Engineer: A tyrosine on one of the target's helices sits against the binder's own helix, with greasy and charged side chains around it. The target is a solute-binding protein family 3/N-terminal domain-containing protein from Pseudoalteromonas rubra, possibly just one domain of it.

Target sequence: MPTFLYLFTISLRFVSRPVHANIRHVNDIVPLRFEFVRGVSYTKEIRERANTLEKDVYTSVTLEHALKKIIANRSDITMASTHTLLSELKALGYPNTLTIGKWIVKEKAYYITGSKRSKTLTDPTVFFKNMQDSLVKARDSGLLDKLSTKYGLNLDDLSH

Starting binder, a 63-residue minibinder: MSPEEFQRGFDRALEVAFALGAAALFDDELEVEVVEVDGDPLLPVLANPDDDNIPDDVYRPNR

A model of the two together, with the target as the first chain:
Amino acid sequence: MPTFLYLFTISLRFVSRPVHANIRHVNDIVPLRFEFVRGVSYTKEIRERANTLEKDVYTSVTLEHALKKIIANRSDITMASTHTLLSELKALGYPNTLTIGKWIVKEKAYYITGSKRSKTLTDPTVFFKNMQDSLVKARDSGLLDKLSTKYGLNLDDLSH
Amino acid sequence: MSPEEFQRGFDRALEVAFALGAAALFDDELEVEVVEVDGDPLLPVLANPDDDNIPDDVYRPNR
């Protein structure tokens, strides 16, 4: 019985010059200059394998900075969510020196469901149908477009 | 609950889900999250499809 209404998936991908676009295992970054973006909590696998002893050399204040270093061959690879990478590549004019890797390193799905604490949601079949209808209404009213703009999330770009 | 009340609760949960998605950091320690909104019957959930540790106080898929 479905009770989780799917909304979108956030995925994490590498971005690099094209020669590195086919990385398919986290160990493949070990010989590469990984560019850290300040304030980002990377996965454990990245933190353990990246060039941690040279982290001060390979840290950028922003993702845009990191991407410009990769373009200039001052670094090799970084990582961010797919929607953030698409937004940054668009702002840079889709340079042919950058490509988003096809490997989805990690992903998280986002849903809406009912609380069992609620006195008004006692029939999962009914409220799941009502949620489906509510999502259609949110799309039709322009609420999804408004939220996508407000939070910088393009659902079409996040469908991976 | 009226359809209007349901829709308002849904719209709130939807916006919270967008905010969480926009702020998403791939921290290994944050594997499953249910965001409690006081009094709201509908809650956003961060989960992988196969997660086993989803809290018991929400309706979840049969599995």

Analyst: That is target Tyr151. Every structure and outcome here is computed, and none comes from an assay. Each mutant is compared with the parent, the best design so far.

Engineer: What does leucine 30 to glutamine, in a binder loop, do to binding?

Analyst: Predicted binding is unchanged. Leu30 only grazes target Lys108, while glutamine rests against it and forms a hydrogen bond. An amide suits a lysine neighbour, but the gain doesn't register, so the parent stays.

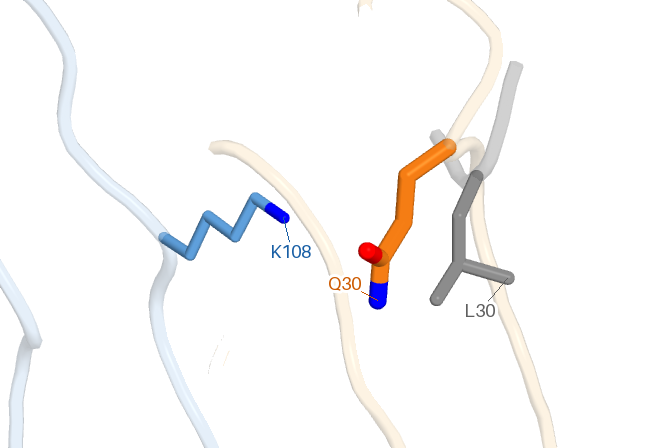
Leucine 30 to glutamine beside target Lys108, with the old side chain gray, the new one orange and target residues blue. Throughout, dashed lines are the polar contacts of just the one model drawn; some don't hold up in repeat predictions, and the text doesn't count them.

Engineer: What's the effect of alanine 13 to tryptophan, in the binder's helix?

Analyst: Negative, in the prediction. Both residues touch target Ile112, so the big ring finds no new partner, and binder Phe10 loses target Leu5. The bulk probably disturbs neighbouring packing.

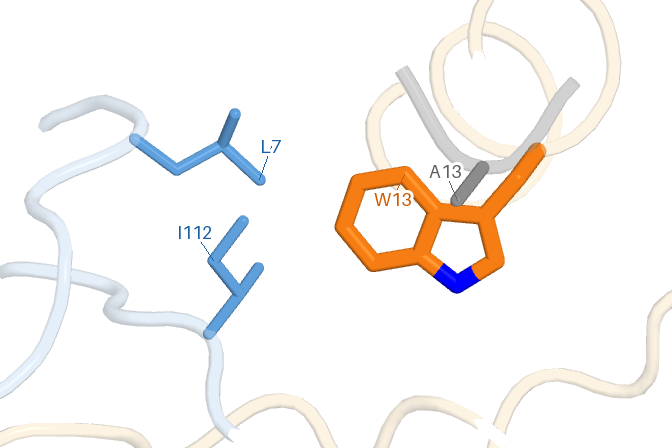
Alanine 13 to tryptophan, with target Leu7 and Ile112.

Engineer: Does tyrosine 59 to glutamate, in the binder's tail, improve affinity?

Analyst: No, predicted affinity is steady. Glutamate gives up several contacts, including target Pro124 and Phe127, but keeps backbone hydrogen bonds to target Thr3 and Gly114. The backbone may matter more here than the ring. Tyrosine stays.

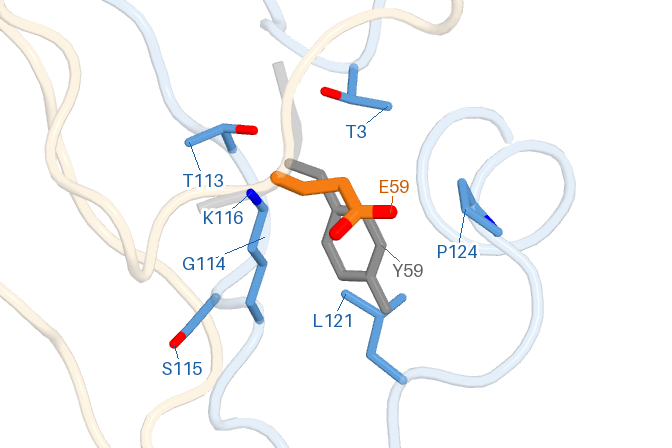
Tyrosine 59 to glutamate, with target Thr3, Thr113 to Lys116, Leu121 and Pro124.

Engineer: What follows from glutamate 36 to aspartate, on the binder's first strand?

Analyst: Binding is predicted to weaken. Glu36 forms a salt bridge with target Arg117, whereas aspartate holds no lasting contact. It has the same charge but is one carbon shorter, and presumably can't reach.

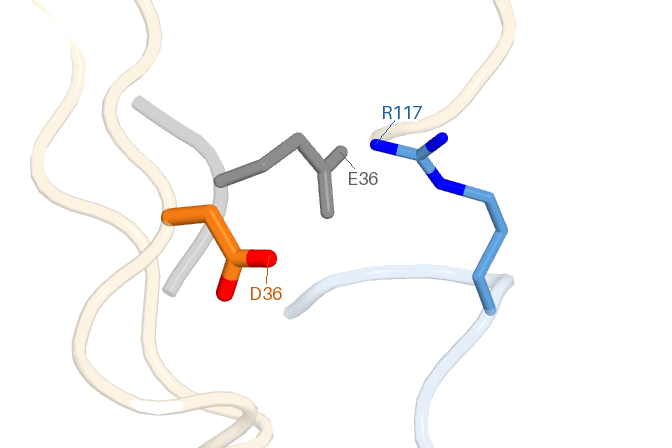
Glutamate 36 to aspartate, with target Arg117.

Engineer: And the effect of aspartate 50 to glutamate, in a binder loop?

Analyst: Positive, as modelled, and this mutant becomes the parent. Neither residue keeps in touch with the target. Binder Pro41 gains contact with target Arg117, but the contacts don't really explain the improvement.

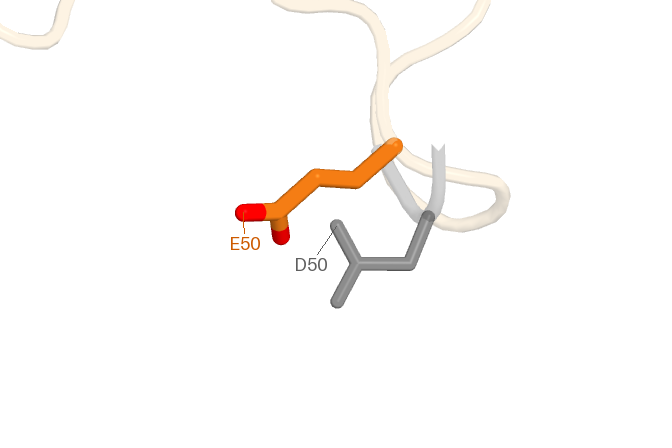
Aspartate 50 to glutamate, with no target residue near enough to draw.

Engineer: Is affinity better with leucine 25 to valine, in the loop after the binder's helix?

Analyst: No, predicted affinity drops. Both residues bond to target Lys108 through their backbone. Elsewhere, binder Phe18 loses target Leu155 and binder Ile54 loses target Phe4. Valine's branching near the backbone may reshape the loop, though that is a guess.

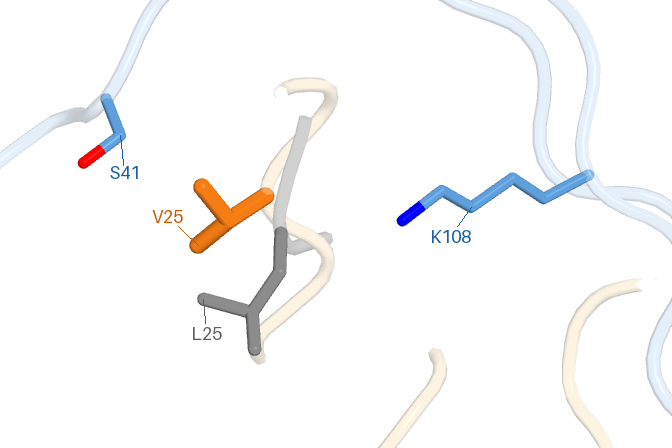
Leucine 25 to valine, with target Ser41 and Lys108.

Engineer: How does binding respond to alanine 47 to valine, on the binder's second strand?

Analyst: It weakens in the model. Ala47 lies against target Tyr110. Valine instead meets target Phe4 and Tyr111, pairing with the latter's backbone, while the binder's helix loses contacts with target Phe8, Tyr110 and Ile112. The strand seems to slip at the helix's expense.

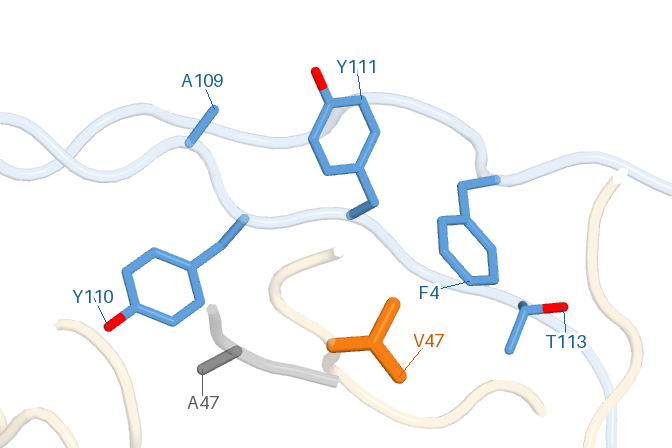
Alanine 47 to valine, with target Phe4, Ala109, Tyr110, Tyr111 and Thr113.

Engineer: What's the effect of aspartate 40 to tryptophan, earlier on that strand?

Analyst: Strongly negative, by prediction. Asp40 hydrogen-bonds to target Ser118 and Thr120 and to the backbone of that target loop. Tryptophan keeps none of this, and the same helix contacts disappear. A small carboxylate can accept several hydrogen bonds in a tight turn, which an indole cannot.

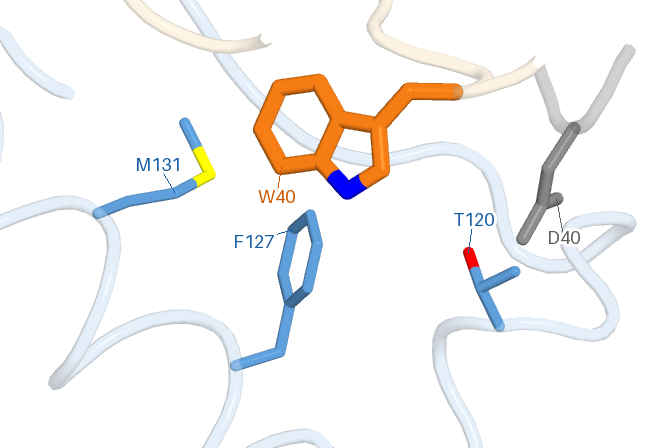
Aspartate 40 to tryptophan, with the old binder laid onto the new pose and target Thr120, Phe127 and Met131 drawn.

Engineer: Does leucine 43 to phenylalanine, on the same strand, raise affinity?

Analyst: Yes, predicted affinity improves. In the parent, Leu43 nestles against target Ile112, Phe127 and Met131, and phenylalanine keeps those partners. The larger ring probably fills this hydrophobic pocket more fully. This mutant, which retains Glu50, is the new parent.

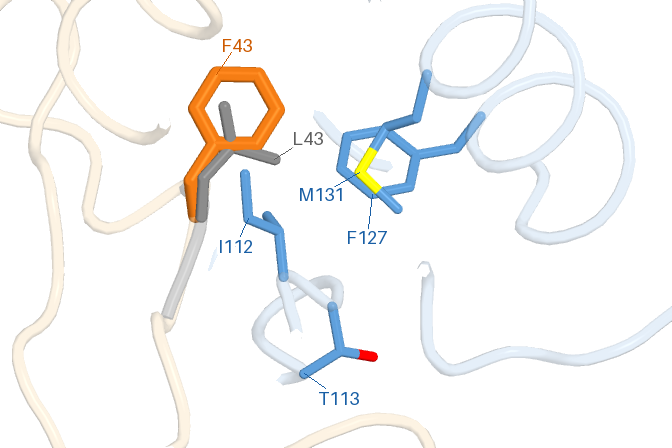
Leucine 43 to phenylalanine, with target Ile112, Thr113, Phe127 and Met131.

Engineer: What consequence does asparagine 62 to aspartate have, near the binder's end?

Analyst: None for predicted binding. Asparagine has no stable partner. Aspartate touches target Met1, but binder Asp57 loses its salt bridge with target Arg117. The changes may offset each other, and the parent stays.

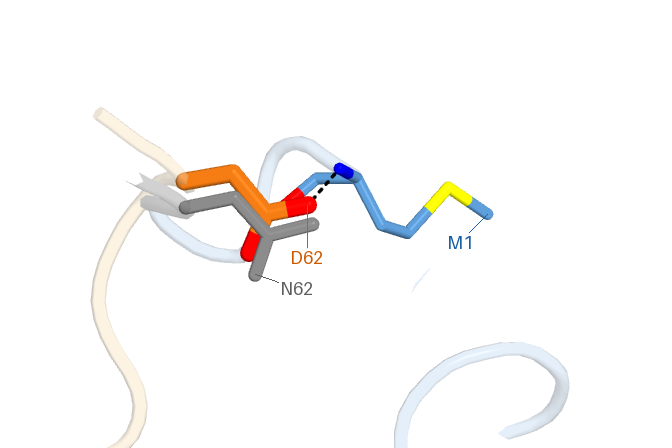
Asparagine 62 to aspartate, with target Met1.

Engineer: The effect of phenylalanine 18 to tyrosine, in the binder's helix?

Analyst: Neutral, as computed. Either ring sits among target Phe8, Leu144, Leu147, Ser148, Tyr151 and Leu153. Tyrosine loses target Leu158, and its hydroxyl finds no hydrogen bond in this mostly greasy pocket. Phenylalanine stays.

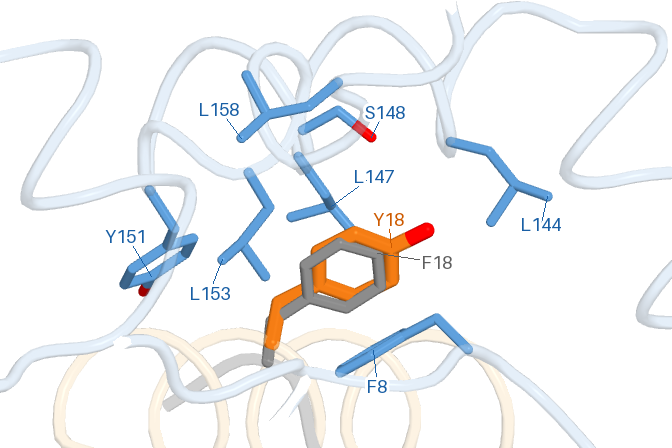
Phenylalanine 18 to tyrosine, with target Phe8, Leu144, Leu147, Ser148, Tyr151, Leu153 and Leu158.

Engineer: Does affinity improve with leucine 42 to histidine, on the binder's second strand?

Analyst: No, it is expected to hold level. Histidine still touches target Phe127 and adds a hydrogen bond to target Thr120, but loses target Leu121 and the backbone pairing with target Ser115. It looks like an even trade where polar and greasy surfaces meet, so leucine stays.

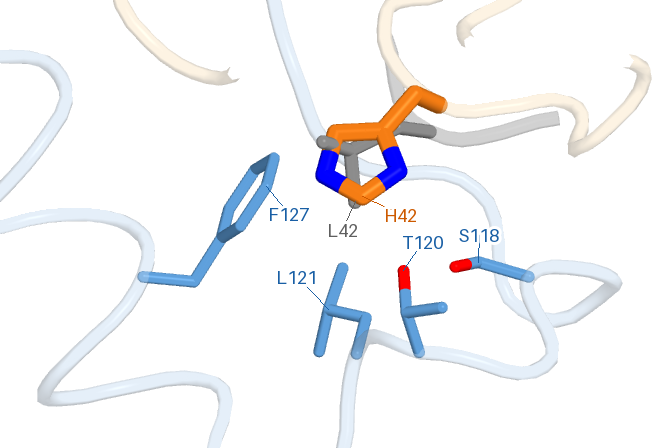
Leucine 42 to histidine, with target Ser118, Thr120, Leu121 and Phe127.

Engineer: What happens to binding with phenylalanine 6 to tyrosine, early in the binder's helix?

Analyst: The prediction is unchanged. Both rings lie against target Phe127, Asn130 and Met131. Tyrosine adds hydrogen bonds to the target's backbone, which may merely replace bonds to water. It isn't carried forward.

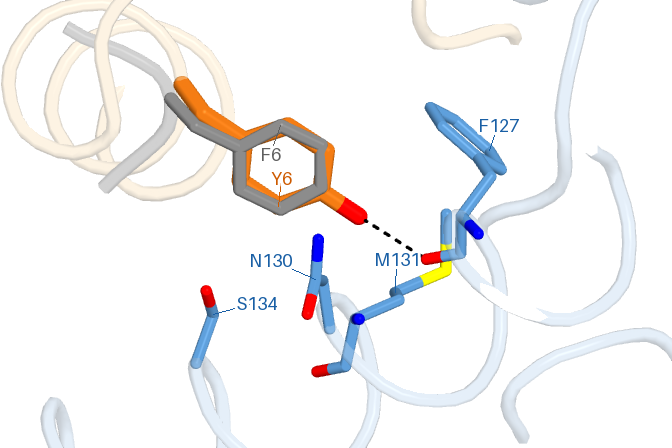
Phenylalanine 6 to tyrosine, with target Phe127, Asn130, Met131 and Ser134.

Engineer: What's the effect of leucine 20 to phenylalanine, further along that helix?

Analyst: Neutral, in the model. Each rests on target Tyr110 alone. Either hydrophobic side chain apparently covers that ring well enough, so leucine stays.

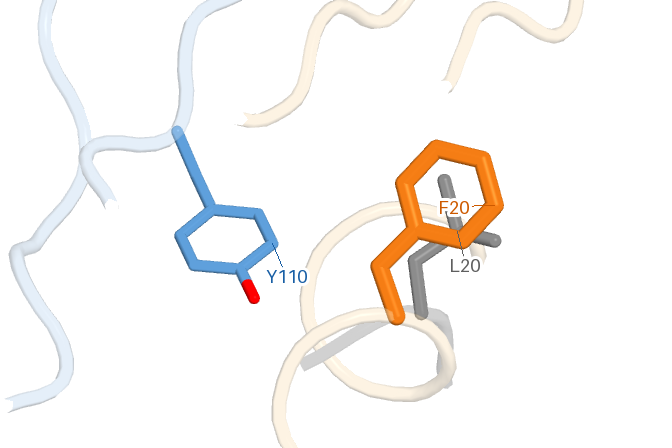
Leucine 20 to phenylalanine, with target Tyr110.

Engineer: Does phenylalanine 43 to proline, on the binder's second strand, help affinity?

Analyst: No, predicted affinity falls sharply. Proline leaves target Ile112, Phe127 and Met131 and just brushes target Ser115. Binder Phe26 also loses its backbone pairing with target Ser41, and binder Glu31 its salt bridge with target Lys108. Proline probably both empties the pocket and distorts the strand.

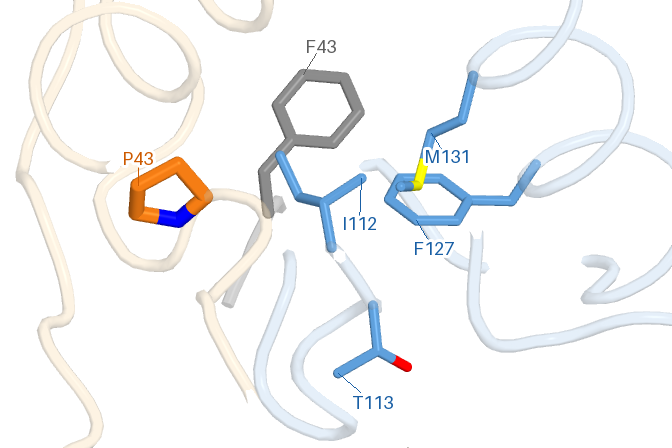
Phenylalanine 43 to proline, with target Ile112, Thr113, Phe127 and Met131.

Engineer: What does phenylalanine 6 to histidine, in the binder's helix, do to binding?

Analyst: Predicted binding stays about the same. Histidine keeps target Phe127, lets go of target Asn130 and Met131, and hydrogen-bonds to target Ser134. Together with the tyrosine mutant, this suggests the position accepts polar and nonpolar rings. The parent stays.

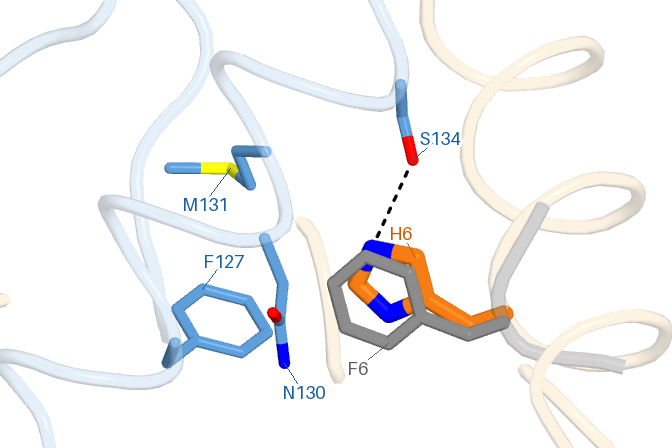
Phenylalanine 6 to histidine, with target Phe127, Asn130, Met131 and Ser134.

Engineer: Which design is best overall?

Analyst: The one with two substitutions, aspartate 50 to glutamate and leucine 43 to phenylalanine. It is predicted to bind far better than the start, with a confidently modelled interface.

Final binder: MSPEEFQRGFDRALEVAFALGAAALFDDELEVEVVEVDGDPLFPVLANPEDDNIPDDVYRPNR

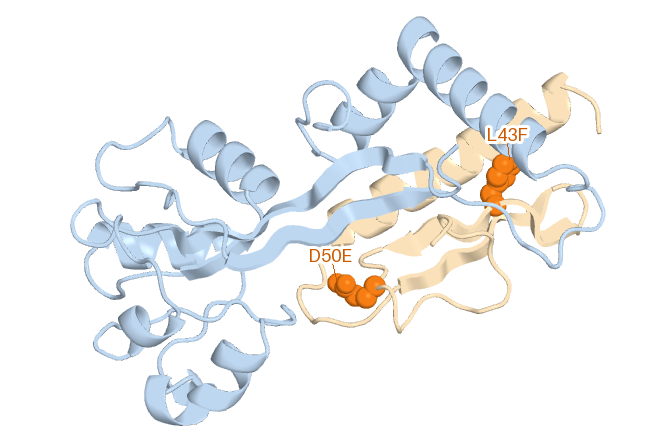
The whole final complex, with the target pale blue, the binder pale orange and the side chains that differ from the start as orange spheres.

Engineer: So what does this target want from a binder?

Analyst: The predictions favor a hydrophobic helix face beside a strand that pairs with the target's backbone from Tyr111 to Ser115. On the helix, binder Phe10, Leu14 and Phe18 cover greasy surface, and binder Glu15 engages target Lys150 and Tyr151, though of these only position 18 is varied. On the strand, they favor a large hydrophobic residue at binder position 43, phenylalanine over leucine, and aspartate at 40 for the target's polar loop.

They also favor glutamate over aspartate at binder positions 36 and 50, the former apparently for its reach to target Arg117 and the latter for unclear reasons. Binder positions 6, 18, 20, 30, 42, 59 and 62 tolerate the substitutions tried, and added hydrogen bonds bring no predicted gain. The things to avoid in the binder are tryptophan at 13, valine at 25 or 47 and, above all, tryptophan at 40 or proline at 43.